# Side-chain preferences at a minibinder interface with a thiamine pyrophosphate enzyme domain

The binder covers a helix near the target's amino terminus, the proline-rich loop that follows, and a neighbouring helical stretch rich in glycine and alanine. This surface belongs to a TPP-binding domain-containing protein from a Gammaproteobacteria bacterium.

Target sequence: MAHRHEDVARALADIADALDAPPAEVPGGRRPDVPAGPLRVRNIAATLAARAPDNCIVAVDSGGGGAAYGVMQHCVRHTWLNLTGGSIGQGGPAAVGAAVACPDRPVLALLGDGGAMYTNQFLWTAARENLDLVSVIFSNRQYNILEVEYRRLGVNEIGERAASLFDLSGPDLDWVALANAQGVAGTRAETCEEFDKSLGDALAEGGAHLIEAVL

Starting 90-residue binder: GYKVEYADFQDGERYSLNMSVKRGDRELNINIDIFPDPETGAEVLLLEIFDMDDDSQDGAILEVEQDVTAFSREQMVEKVLAVIREFFAN

Here is the predicted structure of the unmutated complex.
């Protein structure tokens, strides 16, 4: 008897075959080396892939963490919480929910700074409930997801007034201070070396942490 | 050409194919997931394309979500290939 799961698995294999995509070279998800130098989205992703615990849960806002998804999938066993469907700011609350539901699994929240601003009180909940949750804020000081949706609705030119609504640079958010005020240990990382240290320390300590990764 | 970066065809709940491909000097990542929608239970196919060299946090440069509960294996393959081929034709 054919099962639906077998059909899905074969469809994905057929897609790879149809595109002449050779299989992954590294069996078992070999972790990458931790990169050095200034932070880039791909460098944050490589560090996460190198350091994330096996069997972690990863919650991604539809903005800043999405580009990291492909790299992290390559190298770690995890459960992925996909937050598609346009619910801006749901990454933090979803990560809290996952941490509550699965107290024996570490949770990583990969959040854009704009989206996380809508629901930043998830940090207070994480601290109050002593959740094993590490929140990584991809800080680029702009709320880009609304600009993308604005363009998708057929608006080809964004006027200066509309553009200012997407700009988060004034006033600058101090995510570390915001986390600390809510009872969450916060750090700021501007280099791969700083990010790797902050991530390692947070994972080793457990409990609720926030890392502002400055791009 | 396309390269598989990650595949999970055995999870039992969420099935994934992740590929990379170059477009000029940019690296693109194509992510395909099939999983049950937690609210409706419908089987959802999510196709995303990311520009791996973009630090702007704009999200996926293409996102397609399709209810595939009633799709055959062949229909799922045809849908995905059509989307990918149309994207790269432009």
């Amino acid at each position: 008897m054919a099962h639906r799961h077998e059909d899905v698995a074969r469809a994905l294999a057929d897609i790879a075959d149809a595109l002449d995509a050779p299989p992954a070279e590294v069996p078992g998800g070999r972790r990458p080396d931790v990169p050095a130098g200034p932070l880039r989205v791909r460098n944050i992703a490589a560090t996460l892939a190198a350091r994330a615990p096996d069997n972690c849960i990863v919650a991604v806002d539809s903005g800043g963490g999405g580009a990291a998804y492909g790299v992290m999938q390559h190298c770690v066993r995890h459960t992925w919480l996909n937050l598609t469907g346009g619910s801006i700011g749901q990454g933090g609350p979803a990560a809290v929910g996952a941490a509550v539901a699965c107290p024996d699994r570490p949770v990583l929240a990969l959040l854009g700074d704009g989206g996380a601003m809508y629901t930043n009180q998830f940090l207070w909940t994480a601290a109050r409930e002593n959740l094993d949750l590490v929140s990584v804020i991809f800080s680029n000081r702009q709320y880009n997801i609304l600009e993308v949706e604005y363009r998708r609705l057929g608006v080809n030119e964004i006027g200066e007034r509309a553009a200012s609504l997407f700009d988060l640079s004034g006033p600058d958010l101090d995510w570390v201070a915001l986390a600390n005020a809510q009872g969450v240990a916060g750090t700021r990382a501007e280099t791969c070396e700083e990010f790797d240290k902050s991530l390692g320390d947070a994972l080793a300590e457990g409990g609720a942490h926030l890392i502002e990764a400055v791009l | 050409g396309y390269k598989v970066e990650y595949a999970d065809f055995q999870d039992g709940e969420r099935y994934s194919l992740n590929m990379s491909v170059k477009r000029g000097d940019r690296e693109l990542n194509i992510n395909i997931d099939i999983f049950p929608d937690p609210e409706t239970g419908a089987e959802v196919l999510l196709l995303e394309i990311f520009d791996m060299d973009d630090d702007s946090q704009d999200g996926a440069i293409l996102e397609v979500e399709q209810d595939v509960t009633a799709f055959s294996r062949e229909q799922m393959v045809e849908k995905v290939l059509a989307v990918i081929r149309e994207f790269f034709a432009n």

All structures and outcomes here are computational predictions, untested by experiment. Each candidate is made from the running best and compared with it. Changed residues belong to the binder, and the residues they contact to the target.

## The sheet and flanking positions

The first candidate changes glutamate 43 to tyrosine and glutamate 48 to leucine. Glu43 forms a salt bridge with Arg4, while Glu48 has no steady partner. Predicted binding is essentially unchanged, so the starting design stays. Tyr43 lies against Arg4 and Val8, perhaps offsetting the lost charge pair, and Leu48 grazes Thr84.

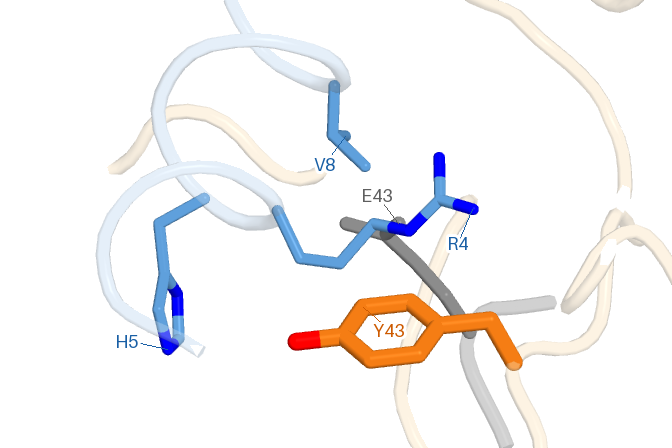
Glutamate 43 to tyrosine near Arg4, His5 and Val8, with the old side chain gray, the new one orange and target residues blue. Dashes in these pictures mark polar contacts in a single prediction; the discussion ignores those that don't recur across predictions.

Next come leucine 17 to phenylalanine and phenylalanine 50 to tryptophan. Leu17 rests on Leu12, Ile15 and Ala16, and Phe50 on Gly66 and Ala67. Predicted binding is stronger, and both changes are kept. In a shifted pose, Phe17 meets His5, Val8, Ala9 and Leu12, while Trp50 additionally reaches Gly63. Broad rings plausibly suit surfaces left open by small residues, though neither change is isolated.

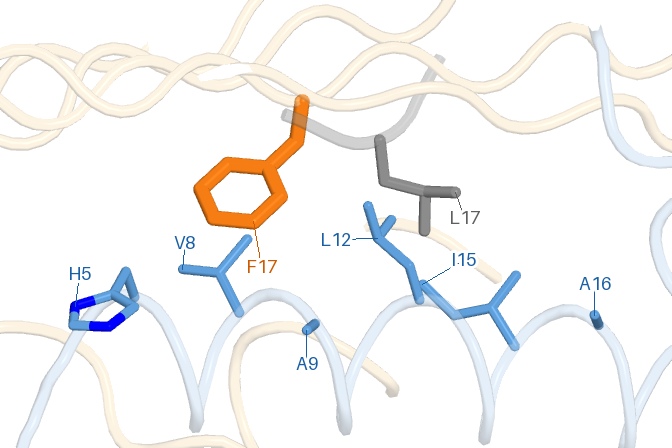
Leucine 17 to phenylalanine beside target His5, Val8, Ala9 and Leu12.

Tyrosine 15 to leucine and tryptophan 50 to methionine replace the rings on His5 and the Gly63 patch. This candidate scores far below the running best. The binder shifts, with Leu15 near Met1, Arg4 and His5, and Met50 on Val41 and Gly64. Aliphatic chains may substitute poorly for flat rings at either site.

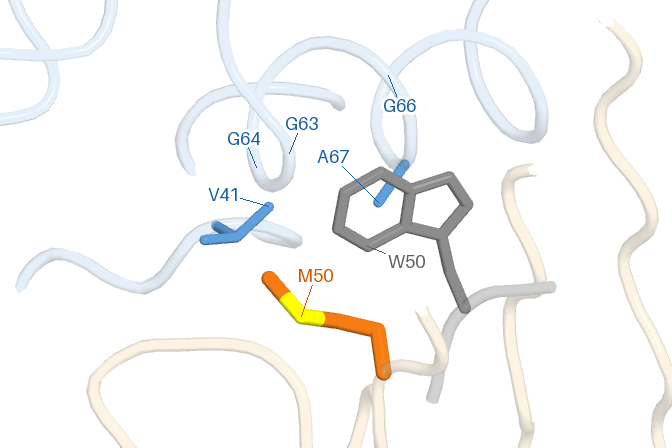
Tryptophan 50 to methionine near target Val41, Gly63, Gly64, Gly66 and Ala67.

Proline 38 to aspartate is paired with isoleucine 84 to threonine. Only Ile84 has a steady contact, with Leu19. Computed binding goes down sharply. The pose moves, Asp38 finds no partner and Thr84 hardly reaches Leu19, so weaker nonpolar packing may contribute.

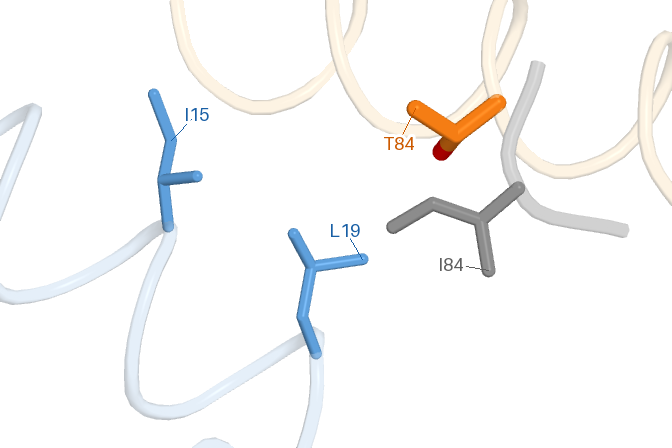
Isoleucine 84 to threonine beside target Ile15 and Leu19.

Tyrosine 2 to glutamate and tyrosine 15 to aspartate alter the residues on Leu19 and His5, respectively. The pair is expected to reduce affinity greatly. Asp15 hydrogen-bonds to His5 in a displaced pose, but Glu2 loses Leu19, probably because a carboxylate offers little to a hydrocarbon surface.

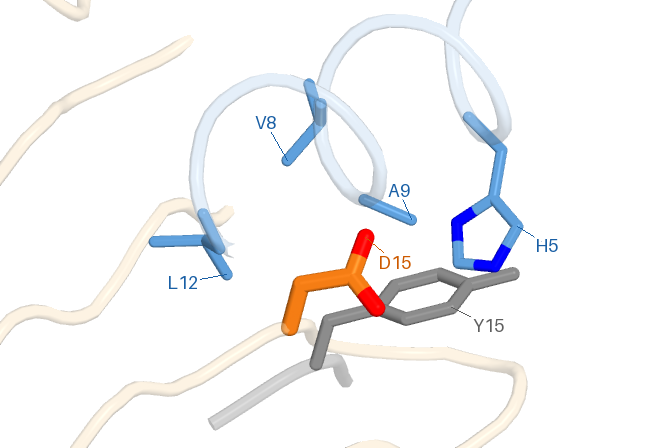
Tyrosine 15 to aspartate near target His5, Val8 and Ala9, with the old binder overlaid on the new pose.

Proline 38 to alanine accompanies arginine 73 to tryptophan. Pro38 lies clear of the target, whereas Arg73 pairs with Asp14 and sits against Ala11 and the like-charged Arg10. The candidate scores about level with the running best and is set aside. Ala38 remains unengaged, and Trp73 covers Asp7, Val8 and Ala11. New packing and relief from repulsion may balance the lost salt bridge.

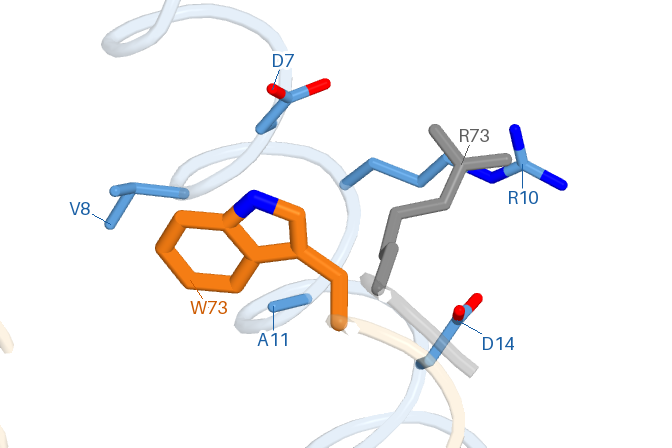
Arginine 73 to tryptophan near target Asp7, Arg10, Ala11 and Asp14.

Tyrosine 2 to isoleucine and tryptophan 50 to threonine affect the contacts with Leu19 and the Gly63 patch. Predicted binding is much weaker. The binder cannot be placed reliably, so no contacts explain the result, although both changes remove large rings.

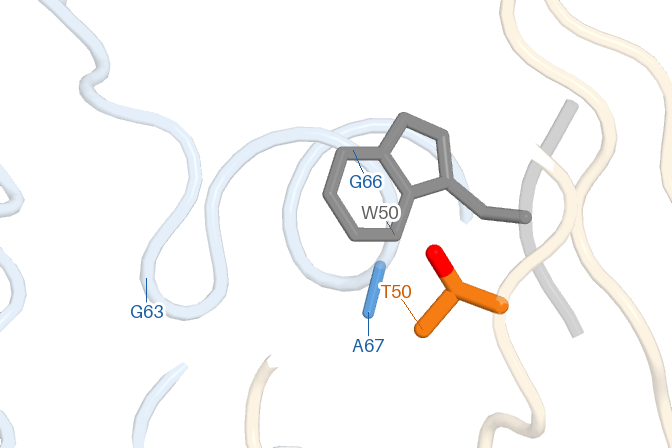
Tryptophan 50 to threonine with target Gly63, Gly66 and Ala67.

## The face toward His74 and Trp80, and the Leu19 edge

Asparagine 18 to tryptophan and aspartate 33 to leucine replace two marginal contacts: Asn18 brushes Gly70 and His74, and Asp33 skims Gln73 and Trp80. Predicted binding is improved, and both changes are carried forward. Trp18 lies on His74 and Leu33 on Trp80, while the binder gains contacts with Gly29, Arg77 and His78. The target's rings seem to favor these less polar partners, but the credit cannot be divided.

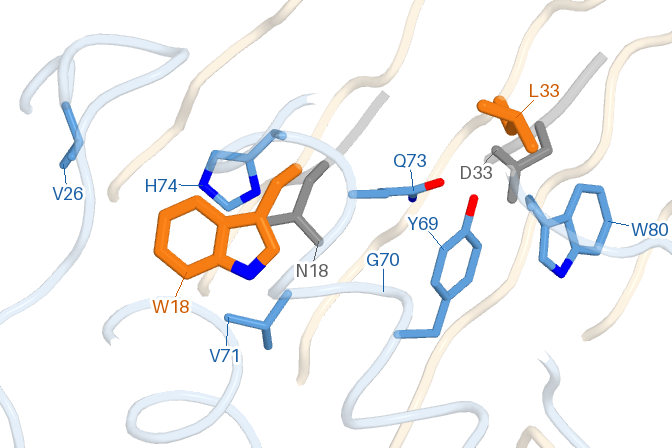
Asparagine 18 to tryptophan and aspartate 33 to leucine near target Gln73, His74 and Trp80.

Tyrosine 2 to lysine, made alone, alters the side chain resting on Leu19. Computed binding goes down steeply. Lys2 has no lasting contact, and the shifted binder loses its backbone hydrogen bonds to Ala24 and Val26. The tyrosine may hold the first strand in register, which also fits the glutamate and isoleucine candidates.

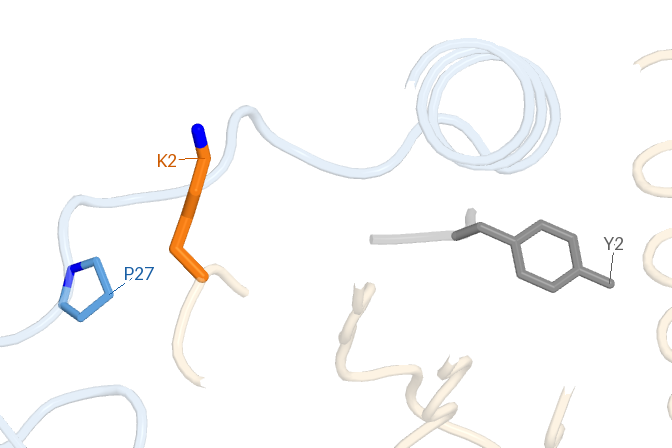
Tyrosine 2 to lysine with target Pro27, the old binder overlaid on the new pose.

Aspartate 25 to asparagine comes with isoleucine 84 to methionine. Asp25 just reaches Arg42, and Ile84 sits on Leu19. The result scores well below the running best. Asn25 loses its partner, Met84 keeps Leu19, and the pose slips. As with threonine, isoleucine's particular shape may be missed, but the lost charge could matter too.

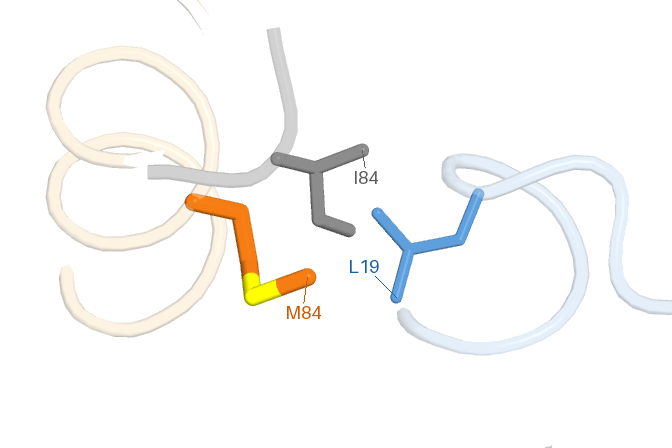
Isoleucine 84 to methionine beside target Leu19, with the old binder overlaid on the new pose.

Asparagine 29 to phenylalanine and leucine 46 to arginine replace light contacts with Val71 and Trp80, respectively. Predicted binding is greatly reduced. Phe29 spreads over Gly66, Ala67, Tyr69 and Gly70, but Arg46 has no steady partner and the backbone bonds to Ala24 and Val26 break. The added packing may come at the cost of displacing the sheet.

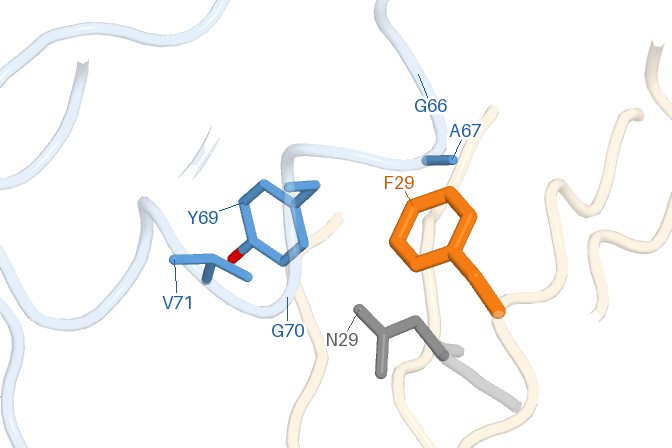
Asparagine 29 to phenylalanine near target Gly66, Ala67, Tyr69 and Gly70.

## The first strand and the helical surfaces around it

Tyrosine 6 to methionine is combined with aspartate 11 to glycine. Tyr6 touches Pro23 and Glu25 and makes the backbone bonds to Ala24 and Val26, while Asp11 lies against Arg77. A large drop in affinity is expected. Met6 moves to Leu12, and Gly11 only grazes Thr84. Losing the Arg77 contact or adding glycine's flexibility may unsettle the strand.

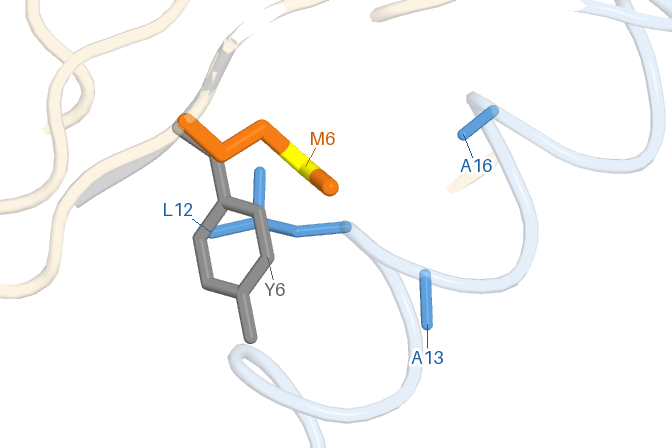
Tyrosine 6 to methionine near target Leu12, Ala13 and Ala16, with the old binder overlaid on the new pose.

Asparagine 31 to phenylalanine and tryptophan 50 to phenylalanine concern the residues on Gly70 and the Gly63 patch. Predicted binding is weaker. Phe31 adds Val71, but Phe50 covers only Gly66 and Ala67. The loss of Gly63, also seen with methionine, suggests that tryptophan's breadth matters.

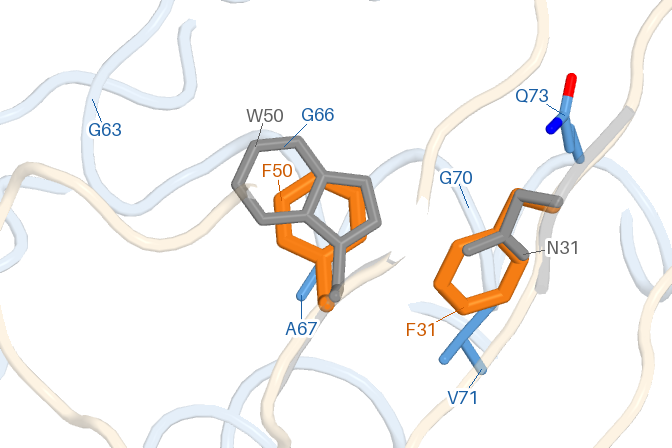
Tryptophan 50 to phenylalanine and asparagine 31 to phenylalanine near target Gly63, Gly66, Ala67, Gly70 and Val71.

Arginine 73 to lysine joins arginine 85 to leucine. Arg73 now pairs with Asp7, and Arg85 hydrogen-bonds to the Ala18 backbone. Computed binding goes down substantially. In a shifted pose, Lys73 pairs with Asp14 and Leu85 scarcely meets Leu19. Because position 73 earlier tolerates tryptophan, the lost backbone bond is the likelier cause.

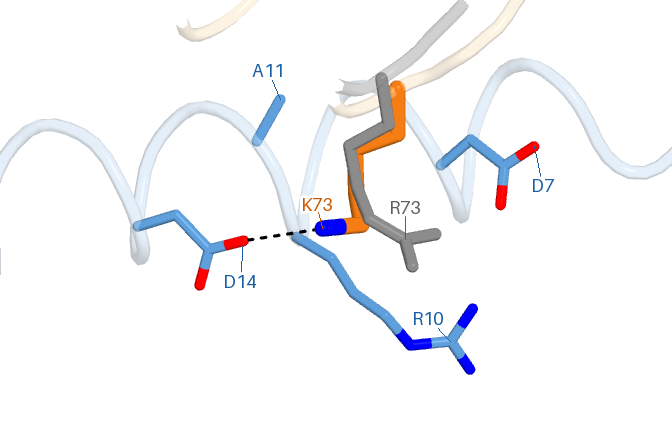
Arginine 73 to lysine near target Asp7, Arg10 and Asp14, with the old binder overlaid on the new pose.

Phenylalanine 9 to tyrosine is tried with tyrosine 15 to serine. Phe9 nestles among Gly28, Gly29, His74, Val76 and Arg77, and Tyr15 rests on His5. Predicted binding is far weaker. Tyr9 relocates to Tyr69 and Asn82, hydrogen-bonding to the latter, and Ser15 bonds to His5. The added hydroxyl may not fit the original pocket, and a hydrogen bond may not make up for the ring at position 15.

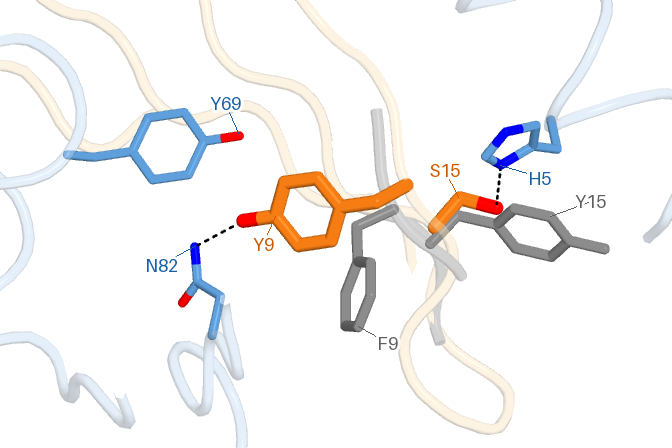
Phenylalanine 9 to tyrosine and tyrosine 15 to serine near target His5, Tyr69 and Asn82, with the old binder overlaid on the new pose.

Tyrosine 6 to histidine and alanine 7 to tyrosine alter adjacent residues, Tyr6 running along Pro23 to Val26 and Ala7 touching Val26 and His74. This candidate scores far below the running best. His6 meets Pro22 and Ala24, while Tyr7 makes backbone bonds to both. The strand changes register, possibly because a ring cannot fit in alanine's space.

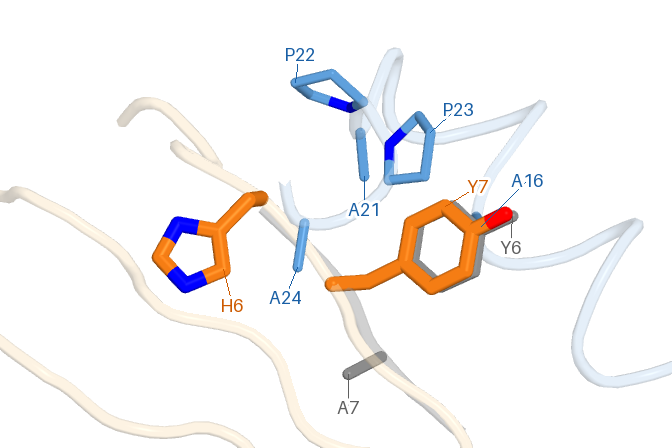
Alanine 7 to tyrosine and tyrosine 6 to histidine near target Pro22, Pro23 and Ala24, with the old binder overlaid on the new pose.

Tyrosine 6 to isoleucine alone replaces the ring against Pro23 and Glu25. The change is expected to enhance affinity and is kept. Ile6 retains Pro23 and both backbone bonds, and the binder's Gln10 gains a backbone bond to Arg77. Unlike methionine and histidine, isoleucine is beta-branched, which may stabilize the extended strand.

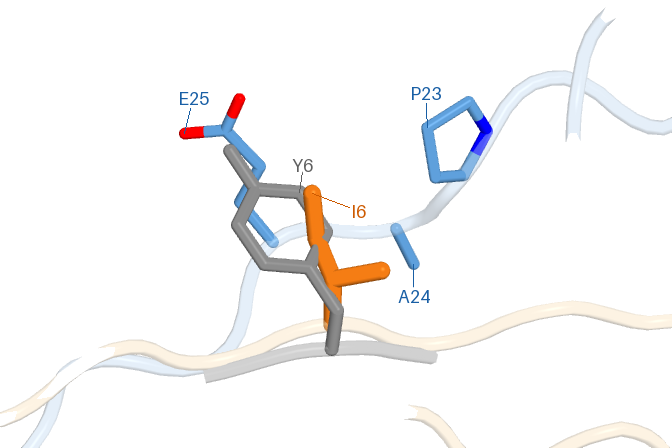
Tyrosine 6 to isoleucine beside target Pro23, Ala24 and Glu25.

## The assembled interface

The overall best design carries Ile6, Phe17, Trp18, Leu33 and Trp50. It scores far above the starting design, and its interface is predicted with confidence.

Final sequence: GYKVEIADFQDGERYSFWMSVKRGDRELNINILIFPDPETGAEVLLLEIWDMDDDSQDGAILEVEQDVTAFSREQMVEKVLAVIREFFAN

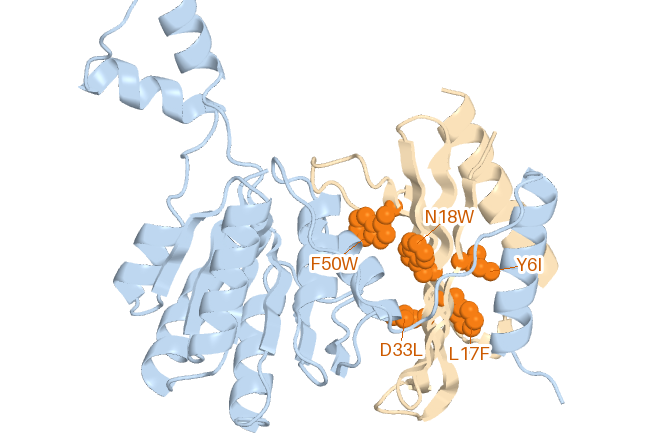
The final complex, with the target pale blue, the binder pale orange and side chains that differ from the start as orange spheres.

The predictions favor a first strand paired with the target's Ala24 and Val26 backbone, with tyrosine at binder position 2, isoleucine at 6, a small residue at 7 and phenylalanine at 9. Across the sheet, they favor rings at 15 and 17 against the amino-terminal helix, tryptophan at 18 on His74, leucine at 33 on Trp80 and tryptophan at 50 over the glycine-rich patch. The binder's helix appears to need isoleucine at 84 and arginine at 85, while 73 is more tolerant.

They disfavor charge at position 2, smaller side chains at 15 or 50, and bulk that pushes the first strand out of register. Only the preferences at positions 2 and 6 rest on single changes; the others are inferred from pairs.